# Mutations in a minibinder against a hemolysin-type calcium-binding repeat protein

The target was a hemolysin-type calcium-binding repeat-containing protein from Acetobacteraceae.

Target sequence: MTGFASIHGSACDDTIDTTSAGSRRDYIEAAGGADTVNSGGGNDTVHAGSGRDLVYAGSGNDVAYGDAGRDTIYGGSGNDLIEGGSDNDALFGEASRDTILGGQGDDYLAGGAGNDMLTGDGAGFAAREDTFYYDSNFGDDIITDFDLGRDVLEIKVGINATSVADPADLAPFVTEIHGNAVIAFSNGDSITLQGITKDDLLADLEHVIRIV

Starting binder: DEKKRYARRLFTLMMLMIKLQEHMQDPDYDPDNPELQRRMEEVQQEFQDAVKKRDLSEETMKLIQEFMQNLPNGNYDELMEMAQDIFQQVLKD

Predicted complex (target, then binder):
Amino acid sequence: MTGFASIHGSACDDTIDTTSAGSRRDYIEAAGGADTVNSGGGNDTVHAGSGRDLVYAGSGNDVAYGDAGRDTIYGGSGNDLIEGGSDNDALFGEASRDTILGGQGDDYLAGGAGNDMLTGDGAGFAAREDTFYYDSNFGDDIITDFDLGRDVLEIKVGINATSVADPADLAPFVTEIHGNAVIAFSNGDSITLQGITKDDLLADLEHVIRIV
Amino acid sequence: DEKKRYARRLFTLMMLMIKLQEHMQDPDYDPDNPELQRRMEEVQQEFQDAVKKRDLSEETMKLIQEFMQNLPNGNYDELMEMAQDIFQQVLKD
């Protein structure tokens, strides 16, 4: 097991910081309690456990699981896999190609920069409302399960140096590729809404889009 | 709507397999850490179960077989295009 560290928290609120280990690959189980984890560099695996946890996965291609509780997870740099788990989570891929699964609950997902894959929860639960956040220079993202009736696409005002200030301002940016609505900007950034047609998105912009 | 939801679920599972394969192929991946392998096995089983729930056409099943055959060695763009082709074919079935 050289080059691999296994770290286990307690049922209490823990602070686990392995940043001093440099690029070591860490396996961290924070267990119960409201924990704070900073796994630093290296390709790390973090299970936050139960409770309201805060995870900074750092650099490297990390895997982070919030598990139970209302968690906040930052992937950092590198190609990360982030799974929120149950309850309402806030998940931030940040840089590079990330994969983010909200899971159960009303989740807040921001891919960040890079070509990200975002999945709200894939479930047909009526009480599940996920928010997908976009600011400028986000790359080419795919949202695999966006639900027009429940989910929100939260767009920063003036995204990509456009004049976007209201949901209707996005209409000129909507196109269709392989039968999927794509919101495409001139800088090359795009959001593909898998399985949503252009016509369905355009008909519902005011309910789907929130400009912030 | 039920067929579209099914197609999106298959697409999500294929995309997750692609991403998990990328993580396991990273030269810095620790082969002694079973978590990614366990997760891949779970996703693959879920995908197989979903495929069995419907009478998919022979054309769709051929595309799925090609995707699974290419998963270990395919590049991201090729695998993504295969997943999109499968998604569209499922909607036609």

All structures and binding outcomes here were computed, and none was measured.

1. The starting binder, the first template, received F11H, N33Q, E35W and L36E. F11, on helix 1, had packed against target I142, T144 and Q194, and loop residue N33 against F4. On helix 2, E35 had hydrogen-bonded to target H47 and touched Y65, while L36 met V63. The predicted effect on affinity was severely detrimental. No reliable complex emerged, leaving the cause open, though both F11H and L36E made a hydrophobic contact residue polar.

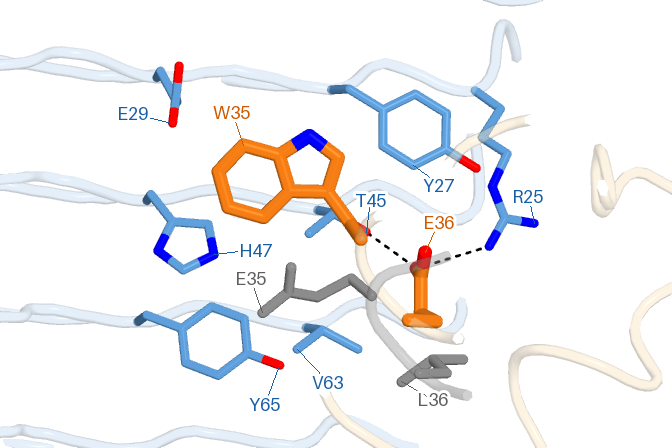
E35W and L36E near target H47, V63 and Y65, with old side chains gray, new ones orange and target residues blue. These views use one predicted model apiece and draw its polar contacts as dashes; the text counts only contacts that most of the models share.

2. F11W and R39H changed the ring lying on target I142, T144 and Q194 and the helix 2 arginine paired with E83. This candidate performed far worse than the template in the prediction and could not be placed convincingly. The indole may have been too bulky, or the lost salt bridge may have mattered.

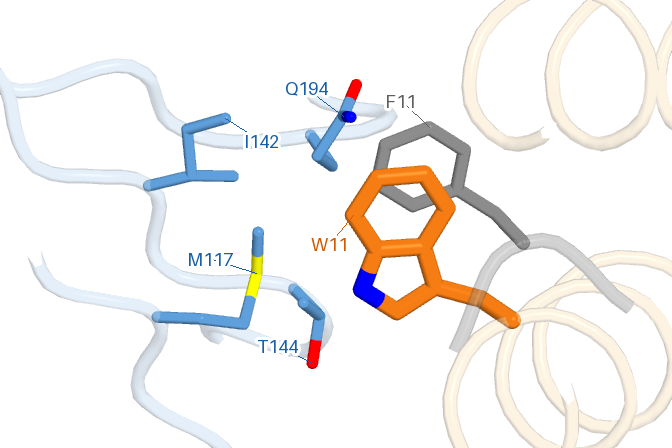
F11W beside target I142, T144 and Q194.

3. R8Q and T12L both fell on helix 1. R8 had touched target D145 and hydrogen-bonded to the backbone of F146 and Q194; T12 had touched T119 and hydrogen-bonded to T144. The modelled candidate would likely bind much as before, so the template stayed. Q8 kept the Q194 bond and L12 still met T119, suggesting that neither the charge nor the hydroxyl was essential.

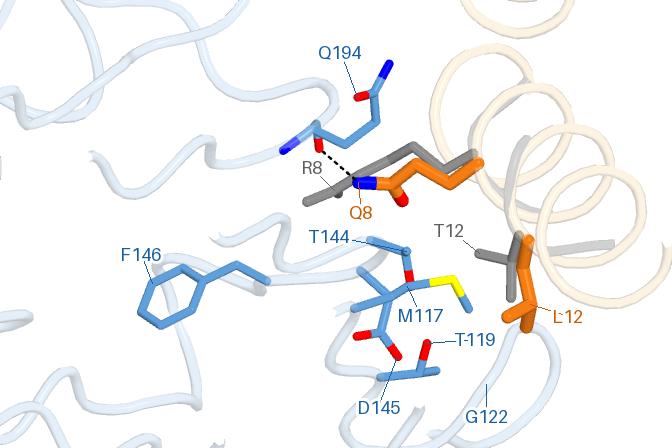
R8Q and T12L near target T119, T144, F146 and Q194.

4. R8T, E22S, D30N and E35I altered the arginine bonded to the target backbone, the glutamate paired with target R97, a loop aspartate against F4 and R25, and the glutamate at H47 and Y65. The expected effect on affinity was unfavorable. T8 only grazed target T144 and D145, S22 lost contact, N30 kept only F4, and I35 rested on Y27 and T45. The combined loss of polar interactions probably accounted for the decline.

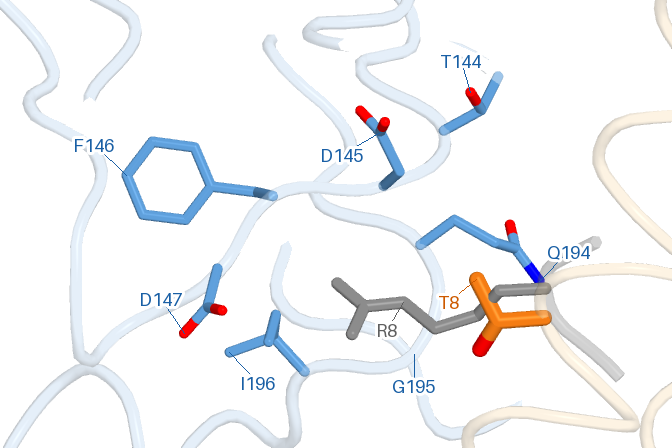
R8T near target T144, D145, F146 and Q194.

5. Next came K19Q, L36Q, R39I and E81S. K19 had touched target T99 and hydrogen-bonded to the backbone of R97, close to its positive charge. L36 had met target V63, R39 had paired with E83, and E81 had brushed H178. Predicted performance was on a par with the template, which was retained. Q19 hydrogen-bonded to target T99, I39 took over V63, and Q36 and S81 contributed little. Relieved repulsion and a new salt bridge from binder D30 to target R25 may have offset the losses.

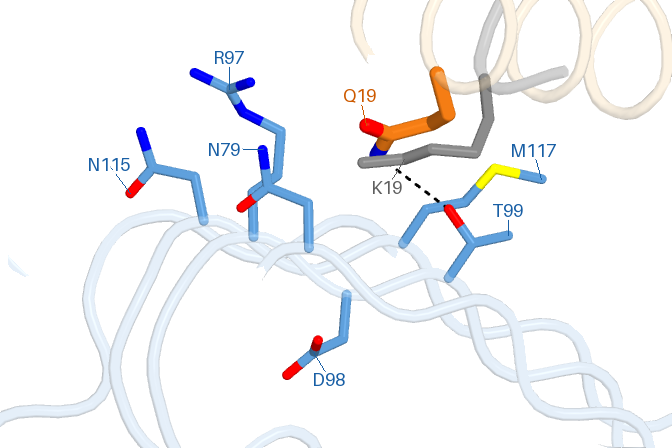
K19Q beside target R97 and T99.

6. R8H, F11Y, E35A and Q84R involved the arginine at target F146, the ring on T144, the glutamate at H47, and a helix 4 glutamine hydrogen-bonded to N180 and Q194. This candidate was expected to bind far less avidly. With contacts altered on three helices and no trustworthy complex, no single mutation could be blamed.

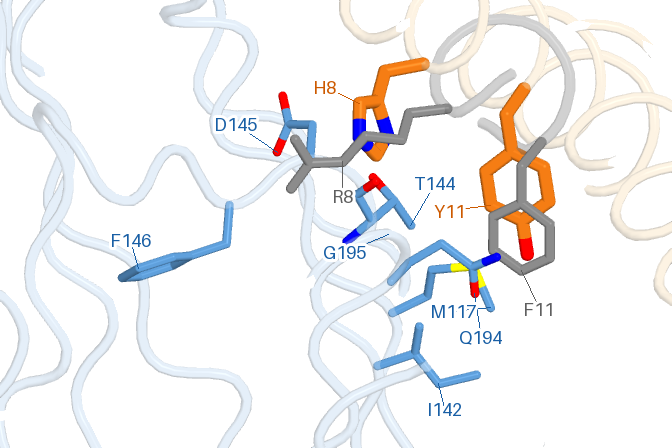
R8H and F11Y near target I142, T144, F146 and Q194.

7. H23M was paired with F87H. H23, on helix 1, had touched target N61 and D80 and hydrogen-bonded to the N79 backbone; F87, on helix 4, had lain against Q194 and G195. The computed effect on affinity was beneficial, and this became the template. M23 reached target L81, H87 hydrogen-bonded to Q194, and binder E35 gained a bond to Y65. Flexible methionine plausibly suited the hydrophobic leucine, although either mutation could have helped.

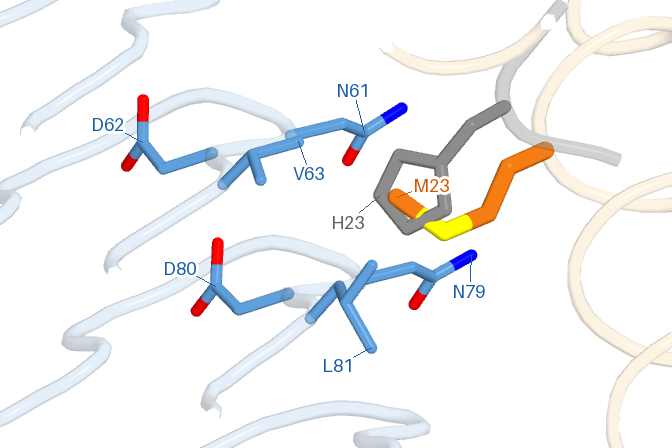
H23M among target N61, N79, D80 and L81.

8. F11L and D30N replaced the ring on target I142, T144 and Q194 and the aspartate now salt-bridged to R25. The candidate fell far short of the template in predicted binding. L11 reached only target Q194, and N30 touched F4 and R25 without the charge pairing. Binder E81, Q84 and H87 also lost hydrogen bonds, hinting that F11 helped seat neighboring helix 4.

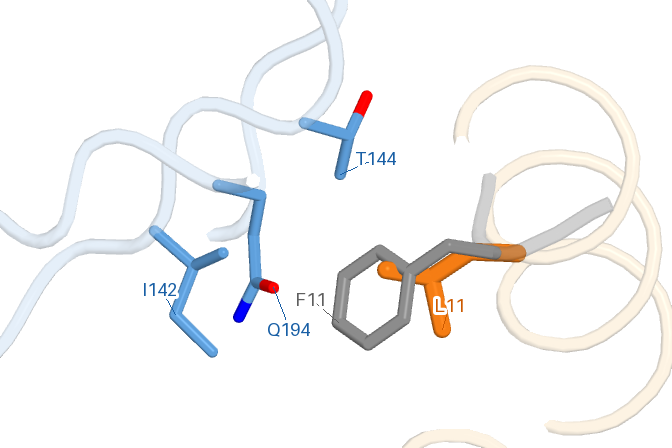
F11L beside target I142, T144 and Q194.

9. E35M and L36V changed adjacent residues on helix 2, where E35 had touched target T45 and hydrogen-bonded to Y65, and L36 had covered V63. The model suggested less avid binding. M35 lay against target Y27, T45 and H47, while V36 scarcely reached V63. New bonds from binder K19 to the target N79 and D80 backbone apparently did not compensate for losing the carboxylate and shortening the leucine.

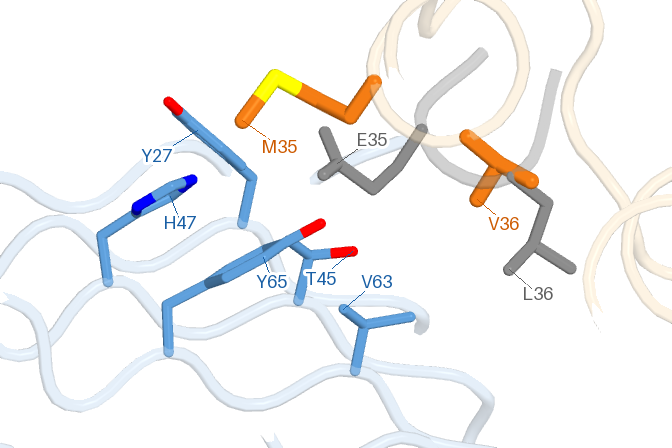
E35M and L36V near target T45, H47, V63 and Y65.

10. Y29Q and E81Q affected a loop tyrosine that grazed target N43 and a helix 4 glutamate hydrogen-bonded to H178. No real effect on affinity was expected, and the template stood. Q29 settled against target N43 while Q81 barely reached H178, so these were probably minor or offsetting contacts.

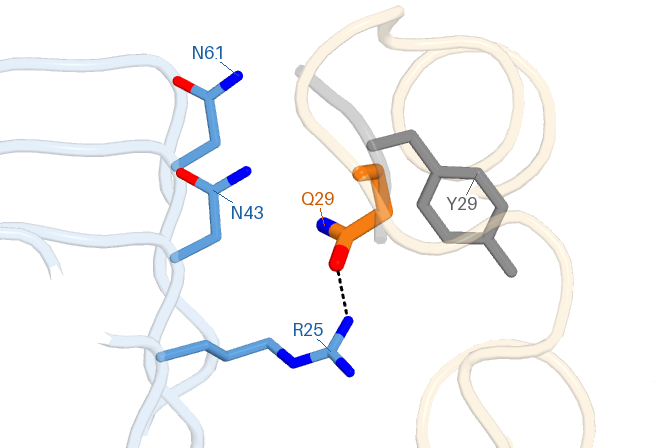
Y29Q near target R25, N43 and N61.

11. D26V and N33V replaced loop residues hydrogen-bonded to target N61 and T45, respectively. In the prediction this form matched the template, and it was not carried forward. V26 brushed target N43 and N61, and V33 packed against F4. The lost bonds may have been worth little, as is common where water competes for them.

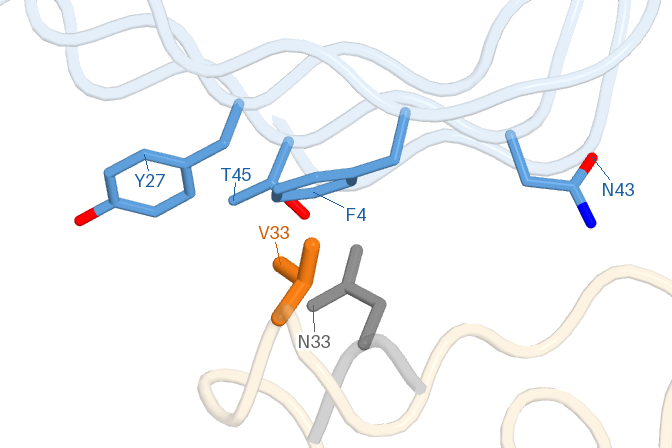
N33V near target F4 and T45.

12. Q84L and H87S lay on helix 4, where Q84 had touched target H178 and hydrogen-bonded to N180 and Q194, and H87 had also bonded to Q194. This candidate was predicted to hold the target more weakly. Both new side chains made only glancing contact, and binder E81 lost target H178. Leucine could not bond to the amides, and serine was probably too short.

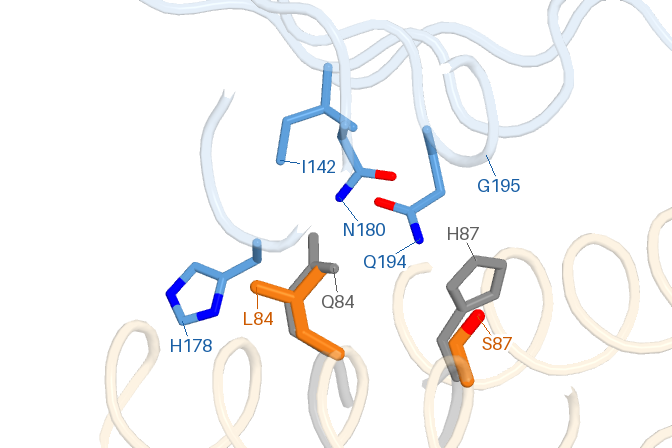
Q84L and H87S near target H178, N180 and Q194.

13. L16T, D28Q, E35K and R38M were combined. L16 had packed against target L101 and M117, the D28 backbone had bonded to N43, E35 had engaged T45 and Y65, and R38 had grazed Y65. The predicted effect on affinity was strongly adverse, with no dependable complex to inspect. Lost hydrophobic packing at 16 and charge reversal at 35 were both plausible causes.

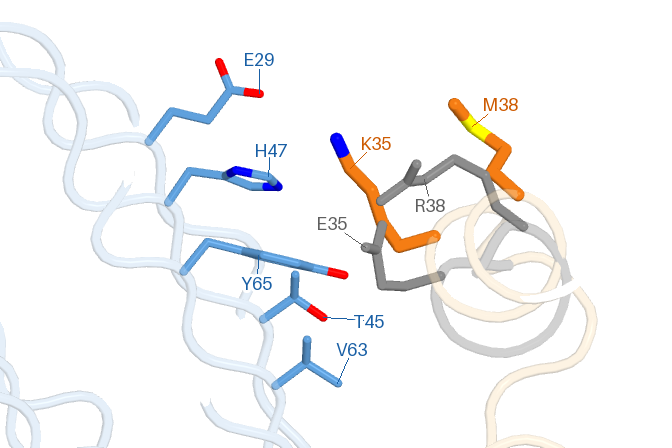
E35K and R38M near target T45, H47 and Y65.

14. E35D shortened the acid at target T45 and Y65, and H87F restored phenylalanine in place of the histidine bonded to Q194. The candidate outperformed the template in the model and replaced it. D35 kept the same contacts, and F87 again covered target Q194 and G195. Binder K4 bonded to the target G195 backbone, and R8 left G195 while gaining T144 and D145. The shorter acid may have seated the binder better, but the mutations were not separated. H87 was evidently dispensable, which pointed toward M23 for the earlier gain.

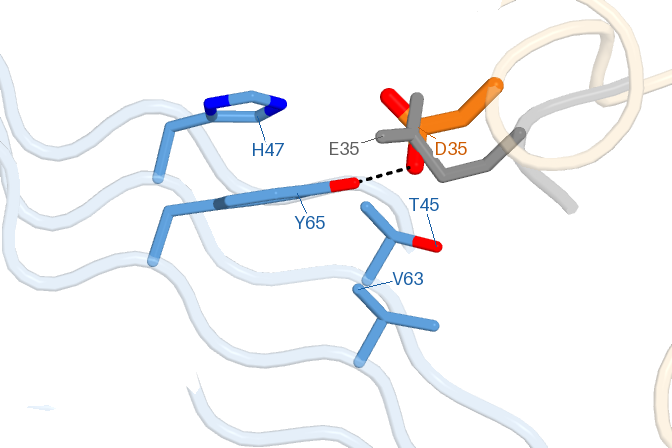
E35D beside target T45, H47 and Y65.

15. F11Y added a hydroxyl to the ring on target T144 and Q194, and D35E lengthened the acid at T45 and Y65. The computed result was less avid binding. Both kept their partners and E35 even added a bond to target H47, so local contacts did not explain the decline. Binder R8 and K19 lost bonds to the target backbone at T144, N79 and D80, perhaps through a small shift of helix 1.

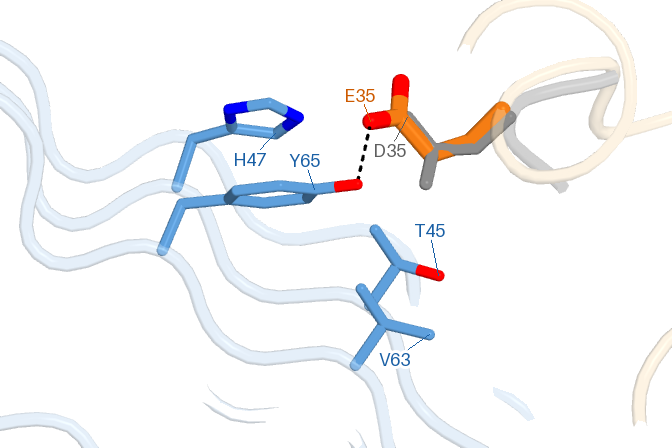
D35E beside target T45, H47 and Y65.

16. L20F enlarged a helix 1 residue that grazed target L81, while M23A trimmed the methionine spanning N61, V63 and L81. The expected effect on affinity was detrimental. F20 packed against target L81, but A23 touched nothing consistently. Binder F11 and L16 gained packing, while R8 and K19 again lost bonds to the target backbone. The ring apparently could not replace the methionine, or itself disturbed the fit.

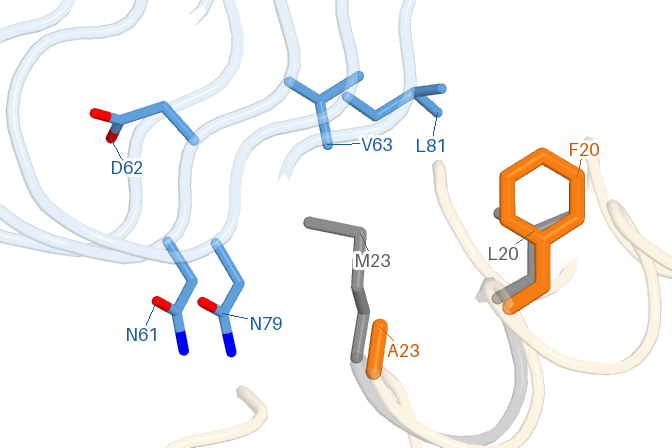
M23A and L20F near target N61, V63 and L81.

17. K4R, R5K and R8Q on helix 1 accompanied Y29G in the loop. K4 had hydrogen-bonded to target G195, R5 had made no lasting contact, R8 had bonded to the backbone of T144, D145, F146 and Q194, and Y29 had brushed R25 and N43. The candidate was predicted to outperform the template and was adopted. R4 packed against target G195, K5 formed a salt bridge with D147, Q8 retained the F146 and Q194 bonds, and the G29 backbone bonded to R25. Binder R9 lost target A123. The new salt bridge and a more pliable loop were plausible contributors, though neither was isolated.

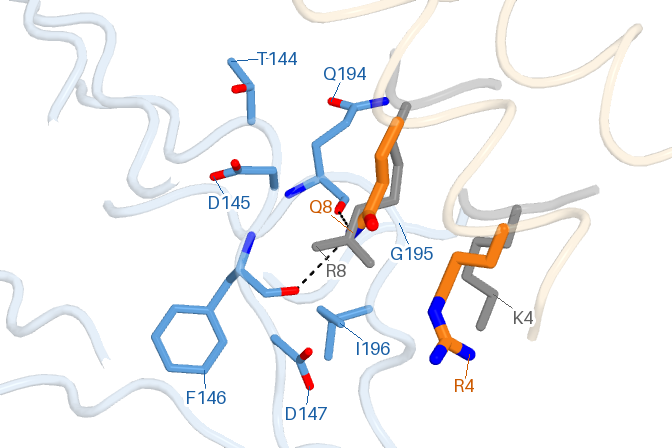
R8Q and K4R near target F146, Q194 and G195.

That last candidate was the best overall. It carried K4R, R5K, R8Q, H23M, Y29G and E35D, had a confidently modelled interface, and was predicted to bind far better than the starting binder.

Final binder: DEKRKYAQRLFTLMMLMIKLQEMMQDPDGDPDNPDLQRRMEEVQQEFQDAVKKRDLSEETMKLIQEFMQNLPNGNYDELMEMAQDIFQQVLKD

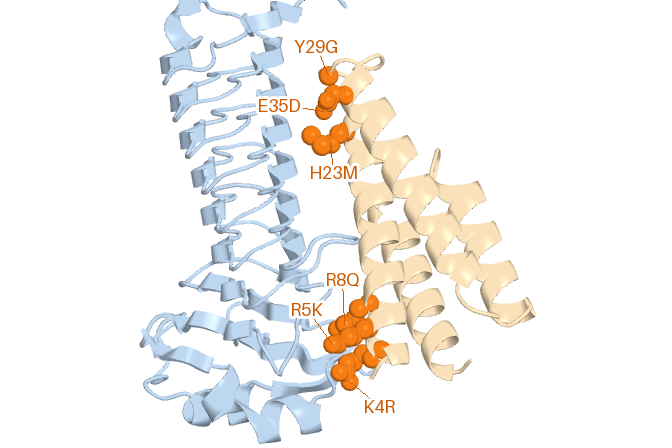
The final complex, with the target pale blue, the binder pale orange and mutated side chains as orange spheres.

For this target, the predictions favored a hydrophobic face on helix 1: F11 against target T144 and Q194, M15 on M117, L16 on L101, and a long, flexible M23 across N61, V63 and L81. They also favored arginine or glutamine at binder position 8 to reach the target backbone, and a short acid at 35 for target H47 and Y65. On helix 4, they favored Q84 for the target N180 and Q194 amides and a ring at 87. Salt bridges from binder K5, E22 and R39 to target D147, R97 and E83 completed the interface, while positions 12, 26, 29, 33 and 81 appeared tolerant.

The predictions argued against replacing F11, removing the acid at 35, shrinking positions 8, 16, 23 or 87 to small side chains, and giving up Q84. Each of those changes came with other mutations, so these cautions rest on patterns across candidates.